# Helix 1 and Helix 3 of a Minibinder against a Leptospira Helix-Turn-Helix Protein

## The starting design and how it sits

The target is a DNA-binding helix-turn-helix protein from Leptospira, and the binder is a 91-residue minibinder. Structures and outcomes alike are computed, not measured: every effect reported here rests on how a structure prediction model scores the interface.

Target sequence: MAEQKETIDQVIKRRQHCLDTSESDRTLMIEYIREFVEAKRGNQIRLARESGIPQSKISNLLNKTGNPLGTEALIILSQTIKNVLQ

Starting design: SEAEREAIKRALRRAGALVKAKIRIARRKYERYGSIDPEVARLFREVMRLAEELAGIDPEDFAGLGRVMREIIRVADEAIERSLEVRRALQ

Predicted complex (target, then binder):
Amino acid sequence: MAEQKETIDQVIKRRQHCLDTSESDRTLMIEYIREFVEAKRGNQIRLARESGIPQSKISNLLNKTGNPLGTEALIILSQTIKNVLQ
Amino acid sequence: SEAEREAIKRALRRAGALVKAKIRIARRKYERYGSIDPEVARLFREVMRLAEELAGIDPEDFAGLGRVMREIIRVADEAIERSLEVRRALQ
């Protein structure tokens, strides 16, 4: 596969777009996760088990306590809900 | 300065992306709870009024854009928070 299709300007633009949308994307993923957890008793435990992310980190995310969860972890949680639990 | 202008434009672009996300979430709350809770409906209607105001602001009026964007975020967050209270009351 050809890998020399991008200029430095295109790489910079892509990274800038990622920075510009980071907070909004995180917001949408957190809401998606919250909706799942609050939809049914026990969903937080199911999510922790299936994602491998500790229940305490999920709880801290939803209660806005402790250190913010990283974007990669939000993606893992969101994918787990989408692909395994719904 | 040009550098300051570019930094402000980037901040406004990020705020705009966040506004879109907050409106999307608030709209879902309105669709779900607006018919059973007048406060959720009122707050979402205010979000949409502010969104219309934002659309009419001169794109070079950076202070005006920023002010209205922050207000949208504030009111949308209030709508979302009220929606959680309503959901809990139904359980």
């Amino acid at each position: 596969m050809a890998e020399q299709k991008e200029t430095i300007d295109q790489v910079i633009k892509r990274r800038q777009h990622c920075l510009d949308t980071s907070e909004s994307d995180r917001t949408l993923m957190i809401e998606y996760i919250r909706e799942f957890v609050e939809a049914k008793r026990g969903n937080q435990i199911r999510l922790a088990r299936e994602s491998g992310i500790p229940q305490s980190k999920i709880s801290n995310l939803l209660n806005k306590t402790g250190n913010p969860l990283g974007t990669e972890a939000l993606i893992i949680l969101s994918q787990t809900i989408k692909n395994v639990l719904q | 300065s040009e550098a300051e202008r570019e930094a402000i434009k980037r901040a406004l672009r990020r705020a705009g992306a966040l506004v879109k996300a907050k409106i999307r979430i608030a709209r879902r709350k309105y669709e779900r709870y607006g018919s059973i809770d007048p406060e959720v409906a009122r707050l979402f209607r205010e979000v949409m009024r502010l969104a219309e105001e934002l659309a009419g602001i001169d794109p070079e009026d950076f202070a005006g854009l920023g002010r209205v964007m922050r207000e949208i975020i504030r009111v949308a967050d209030e709508a979302i928070e009220r929606s959680l209270e309503v959901r809990r009351a139904l359980q």

The binder lies against a strongly acidic helical surface of the target, where Asp20, Glu23, Glu31, Glu35 and Glu38 are interspersed with smaller or greasier residues such as Ser24, Thr27 and Leu28. Most of the modelled contact comes from the binder's helix 1. Arg13 and Arg14 form salt bridges with the target's Asp20, Lys29 pairs with Glu31 and Glu35, and Arg32 pairs with Glu35. Between these charged ends, Leu18 lies on Glu23, Ala21 on Ser24 and Leu28, Lys22 on Thr27, Arg24 on Leu28, and Ile25 on Leu28 and Glu31. Helix 3 adds Leu84, which rests on Arg34, and Arg87, whose side chain hydrogen-bonds to the backbone of Glu38. This design is the first baseline.

## The outer face of helix 3 and the core of helix 1

The first variant carries R74E, on helix 3. Arg74 has no steady contact with the target in the baseline. My guess is that R74E weakens binding, as the prediction ranks it worse, and the baseline stays. The model does not settle on a reliable placement for Glu74, and the contacts do not explain the loss.

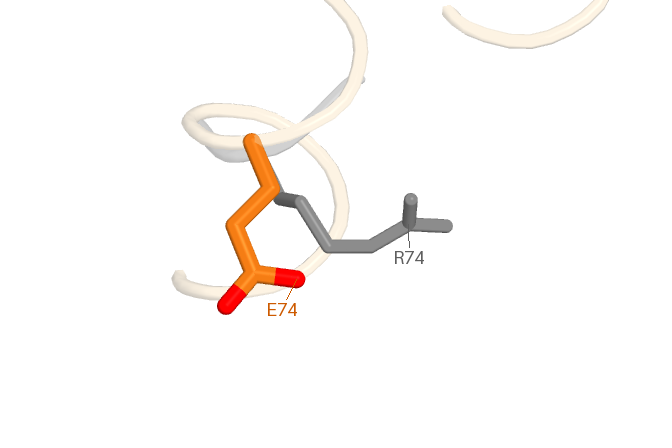
Close-up of R74E, with the old side chain in gray and the new one in orange; no target residue (blue elsewhere) is close enough to be drawn. Each close-up shows one of several predicted models, with close polar atoms joined by dashes; the discussion ignores those that don't recur across predictions.

The next variant carries A15M, on helix 1. Ala15 also lacks a steady target contact. Regarding the target, the A15M variant is predicted to be a worse binder than the baseline, which is kept. No trustworthy position emerges for Met15. The old contacts offer no direct reason, though methionine is much bulkier than alanine.

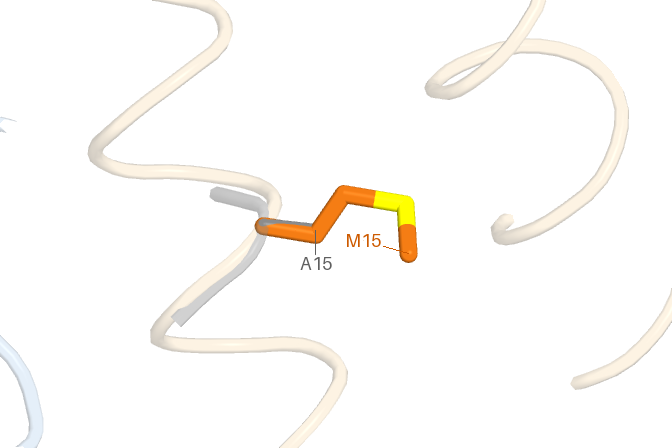
Close-up of A15M; no target residue is close enough to be drawn.

A21G changes a residue in the middle of helix 1, where Ala21 sits against the target's Ser24 and Leu28. A21G vs. the baseline (predicted binding): a large advantage to the baseline, which remains in place. The model gives no dependable pose for the glycine. Glycine has no side chain to offer Leu28 and also loosens helices, so either effect may contribute.

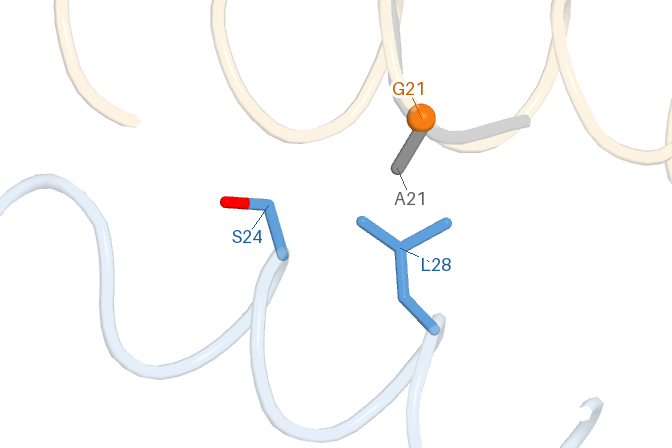
Close-up of A21G, laid onto the earlier design's pose, with the target's Ser24 and Leu28.

I25L lies one helical turn further along. Ile25 covers the target's Leu28 and the neighbouring Glu31. If I have to sum up the predicted effect of I25L in a word, it is "worse", and by a wide margin; the baseline is unchanged. Leu25 cannot be placed with confidence. Since leucine and isoleucine are similarly greasy, the shape of the side chain probably matters here.

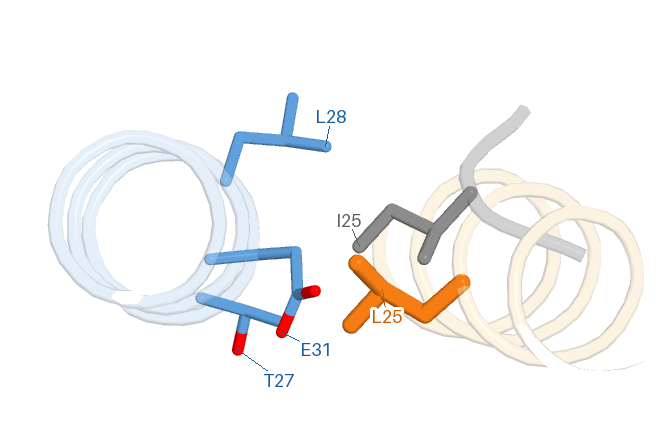
Close-up of I25L, with the target's Thr27, Leu28 and Glu31.

## Position 84 on helix 3

L84E replaces a greasy residue with an acidic one. Leu84 rests on the target's Arg34. Predicted affinity for the target after L84E: improved. The variant becomes the new baseline. Glu84 now stands near the target's Glu38, a like charge that should be unfavourable. Elsewhere, Arg28 gains a salt bridge with Glu35 while Lys29 loses its own to the same residue and keeps the one with Glu31. These changes do not clearly account for the gain.

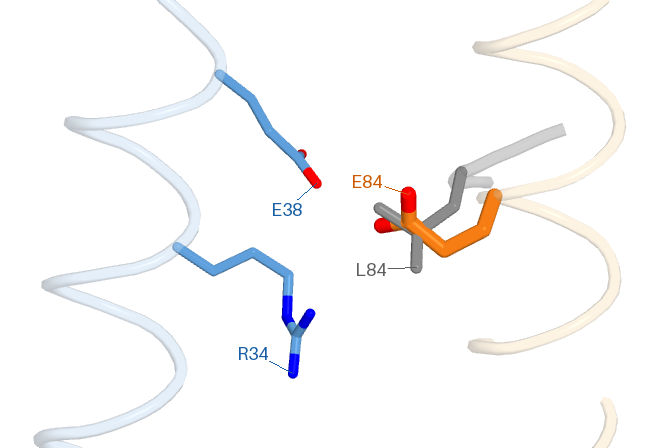
Close-up of L84E, with the target's Arg34 and Glu38.

## Along the length of helix 1

L18K/R32N alters two positions on helix 1. Leu18 lies on the target's Glu23, and Arg32 now only grazes Glu35. My guess is that L18K/R32N weakens binding severely, going by the prediction, so the baseline holds. Neither new side chain receives a credible position. R32N removes a positive charge near an acid, whereas L18K adds one near Glu23, so charge alone does not explain the result, and the two mutations cannot be separated.

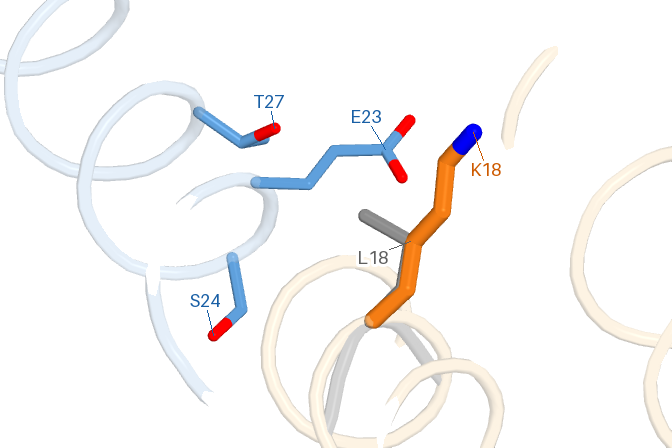
Close-up of L18K, laid onto the earlier design's pose, with the target's Glu23, Ser24 and Thr27.

K22N shortens a side chain at the centre of the helix. Lys22 lies along the target's Thr27. Regarding the target, the K22N variant is predicted to be a far worse binder than the baseline, which is retained. Asn22 has no reliable modelled pose. Asparagine is shorter and uncharged, so it probably reaches Thr27 less well and gives up a positive charge on an acidic surface.

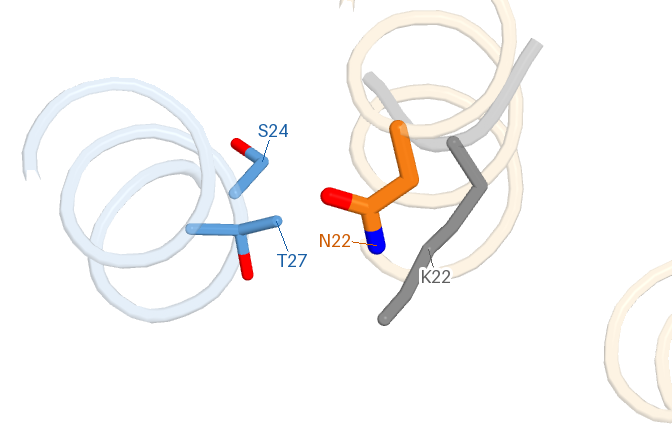
Close-up of K22N, laid onto the earlier design's pose, with the target's Ser24 and Thr27.

K29N applies the same exchange nearer the end of helix 1. Lys29 holds a salt bridge with the target's Glu31. K29N vs. the baseline (predicted binding): a large advantage to the baseline, which is not replaced. The model is unsure where the variant sits. Asparagine is neutral and cannot form that salt bridge, which is the likeliest reason.

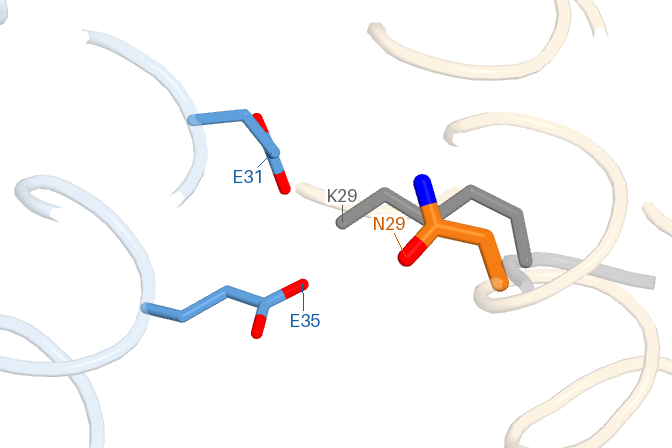
Close-up of K29N, with the target's Glu31 and Glu35.

R14E reverses a charge near the start of the contact surface. Arg14 covers the target's Leu19 and Asp20 and pairs with Asp20. If I have to sum up the predicted effect of R14E in a word, it is "worse", again by a wide margin; the baseline stands. No confident placement is found for Glu14. An acid facing Asp20 would probably replace attraction with repulsion.

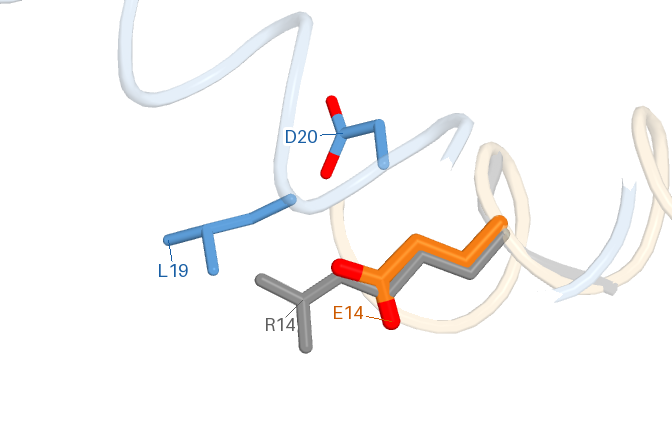
Close-up of R14E, laid onto the earlier design's pose, with the target's Leu19 and Asp20.

K22Q/R32W changes two positions already described: Lys22 against Thr27, and Arg32 at the fringe of Glu35. Predicted affinity for the target after K22Q/R32W: greatly reduced. The baseline is kept. Neither Gln22 nor Trp32 has a dependable pose. Both mutations remove a positive charge from a surface facing acids, which may be the cause, but their shares remain unknown.

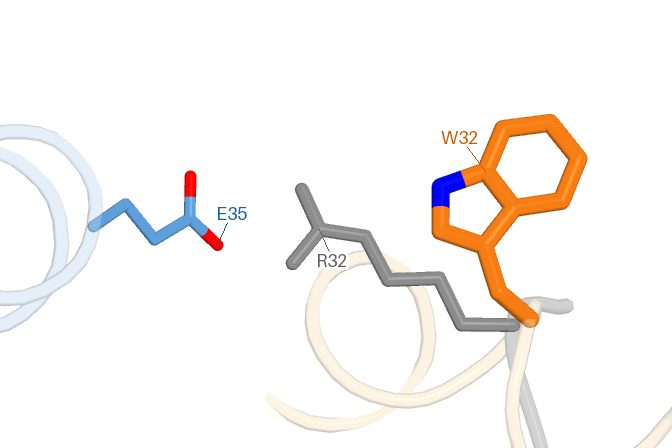
Close-up of R32W, laid onto the earlier design's pose, with the target's Glu35.

R14M returns to the position facing Leu19 and Asp20, this time with a long, uncharged side chain. My guess is that R14M weakens binding strongly, as the prediction indicates, and the baseline remains. Met14 is not placed reliably. Methionine can offer greasy contact but no salt bridge to Asp20, so the positive charge appears important.

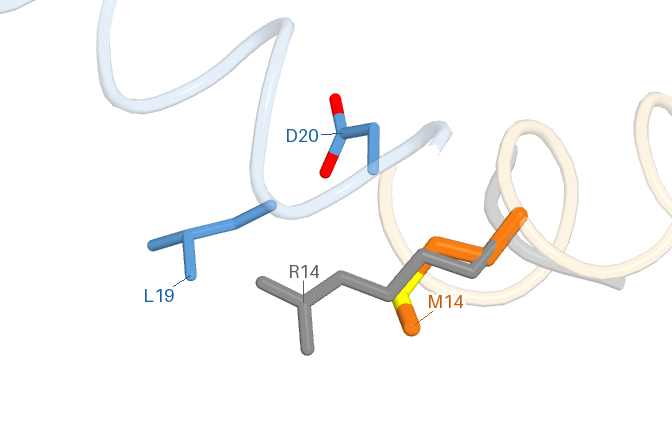
Close-up of R14M, with the target's Leu19 and Asp20.

A17H enlarges a small residue one turn from Arg13 and Arg14. Ala17 just reaches the target's Asp20 and Ser24. Regarding the target, the A17H variant is predicted to be a better binder than the baseline, and it takes over that role. His17 now lies on Asp20 and Thr21. The larger, polar ring probably covers more of this patch than alanine's single methyl group.

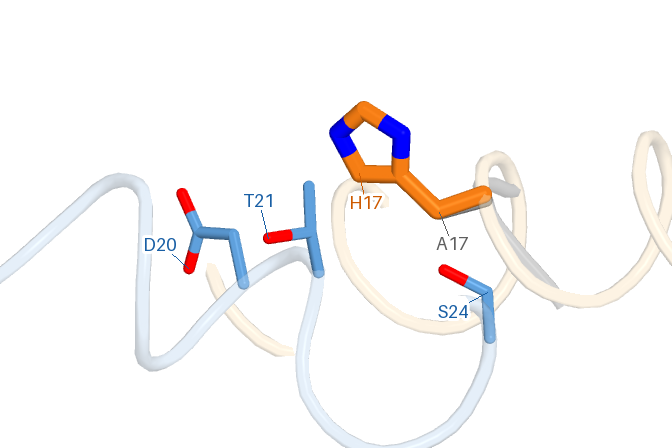
Close-up of A17H, with the target's Asp20, Thr21 and Ser24.

A21V revisits the centre of helix 1, where Ala21 meets Ser24 and Leu28. A21V vs. the baseline (predicted binding): advantage to the baseline, which is carried on. Val21 touches Ser24, Leu28 and also Thr27, but Ile25 loses its contact with Leu28. The bulkier valine may crowd its neighbour, so the extra contact comes at a cost.

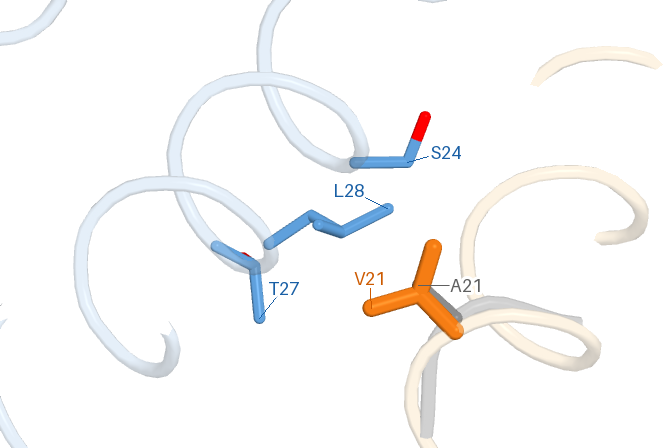
Close-up of A21V, with the target's Ser24, Thr27 and Leu28.

R13Q/K29E alters both charged ends of the helix. Arg13 lies on the target's Asp20 and forms a salt bridge with it, while Lys29 pairs with Glu31. If I have to sum up the predicted effect of R13Q/K29E in a word, it is "worse", and heavily so; the baseline stays. The modelled pose is not trustworthy. One positive charge is neutralised and another reversed opposite acids, a plausible joint cause that leaves each share unresolved.

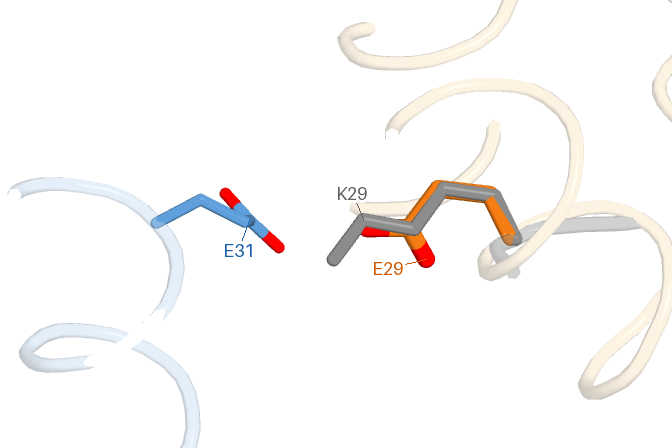
Close-up of K29E, laid onto the earlier design's pose, with the target's Glu31.

R14W puts a large aromatic ring where Arg14 pairs with the target's Asp20. Predicted affinity for the target after R14W: greatly reduced. The baseline is unchanged. Trp14 has no reliable position. Like methionine, tryptophan brings bulk without a positive charge, so it probably cannot replace the salt bridge.

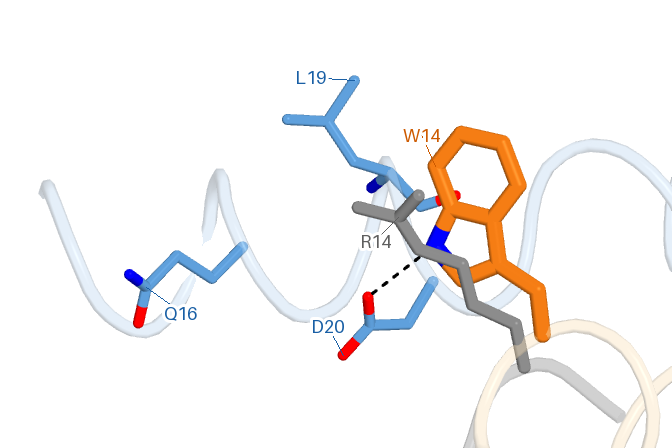
Close-up of R14W, with the target's Gln16, Leu19 and Asp20.

## Where helix 1 and helix 3 meet the same acidic patch

K29E/E84Q changes one residue on each helix. Lys29 pairs with the target's Glu31, and Glu84 stands near Glu38 with like charge. My guess is that K29E/E84Q weakens binding, in line with the prediction, and the baseline holds. Glu29 now faces Glu31 and Glu35 with like charge, while Gln84 only brushes Arg34. Arg32 gains a salt bridge with Glu35. The repulsion at position 29 probably outweighs that gain, although the separate effect of E84Q is unknown.

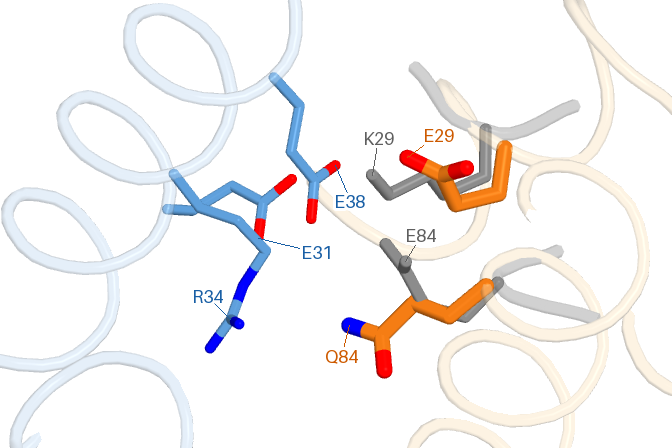
Close-up of K29E/E84Q, with the target's Glu31, Arg34 and Glu38.

D58S/E84Y pairs a loop mutation with another change on helix 3. Asp58 has no steady target contact, and Glu84 still sits near Glu38. Regarding the target, the D58S/E84Y variant is predicted to be a far better binder than the baseline, and it replaces it. Tyr84 hydrogen-bonds to Glu31 and lies against Glu31, Arg34, Glu35 and Glu38. Leu18 also reaches Thr27, Lys29 regains Glu35, and Glu81 pairs with Arg34, while Arg87 loses a salt bridge with Glu38. Tyrosine's large, polar aromatic side chain plausibly suits this mixed patch. Ser58 makes no steady contact either, but the two mutations are not tested apart.

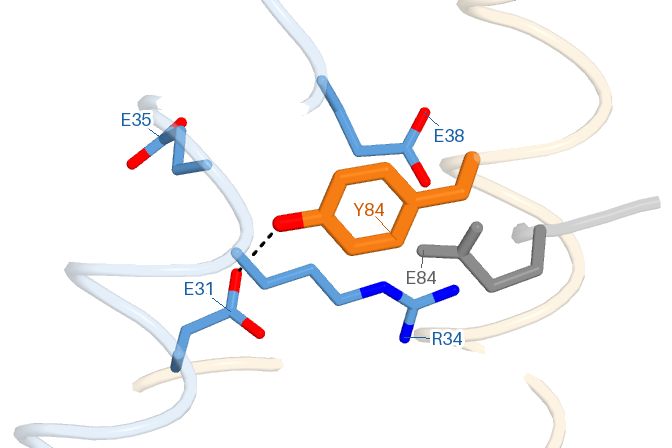
Close-up of E84Y, with the target's Glu31, Arg34, Glu35 and Glu38.

## The final complex

The D58S/E84Y variant, which also carries A17H, is the best design overall, and it is predicted to bind far better than the starting design. Its modelled interface is confident. Besides the contacts above, Arg88 pairs with the target's Glu38, and the side chain of Gln91 hydrogen-bonds to that residue's backbone.

Final design: SEAEREAIKRALRRAGHLVKAKIRIARRKYERYGSIDPEVARLFREVMRLAEELAGISPEDFAGLGRVMREIIRVADEAIERSYEVRRALQ

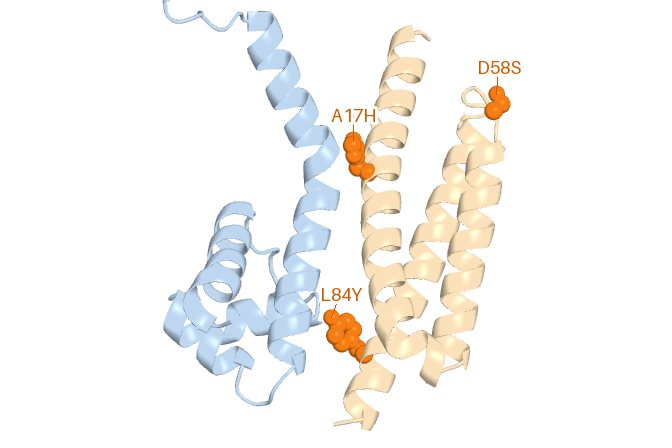
The whole final complex, with the target in pale blue, the binder in pale orange, and the side chains that differ from the start as orange spheres.

## What this target wants from a binder

The predictions favor a helix that meets the target's acids with positive charge. Position 14 gives the clearest case: arginine is preferred over glutamate, methionine and tryptophan, so neither bulk nor greasiness replaces its charge beside Asp20. Position 29 favors lysine near Glu31 and Glu35; asparagine alone is predicted to be much worse, and both variants with glutamate there also lose ground, though each carries a second mutation. Position 22 favors lysine over asparagine, with glutamine doubtful because it is tested only alongside R32W. Arginine at 13 and 32 fits the same pattern, but neither is tested alone.

Between the charges, fit matters. Position 21 favors alanine, with both glycine and valine predicted to be worse, and position 25 favors isoleucine over leucine. Leucine at 18 is retained, though its only replacement comes with another mutation. Position 17 has room for histidine, which is predicted to improve on alanine.

On helix 3, position 84 favors glutamate over leucine, and tyrosine appears better still, with the reservation that it arrives together with D58S. The predictions advise against acids opposite Asp20 or Glu31, against trading the central lysine for a short neutral residue, and against resizing the tightly fitted alanine. Positions without direct contact also deserve care, since R74E and A15M are both predicted to weaken binding for reasons the contacts do not show.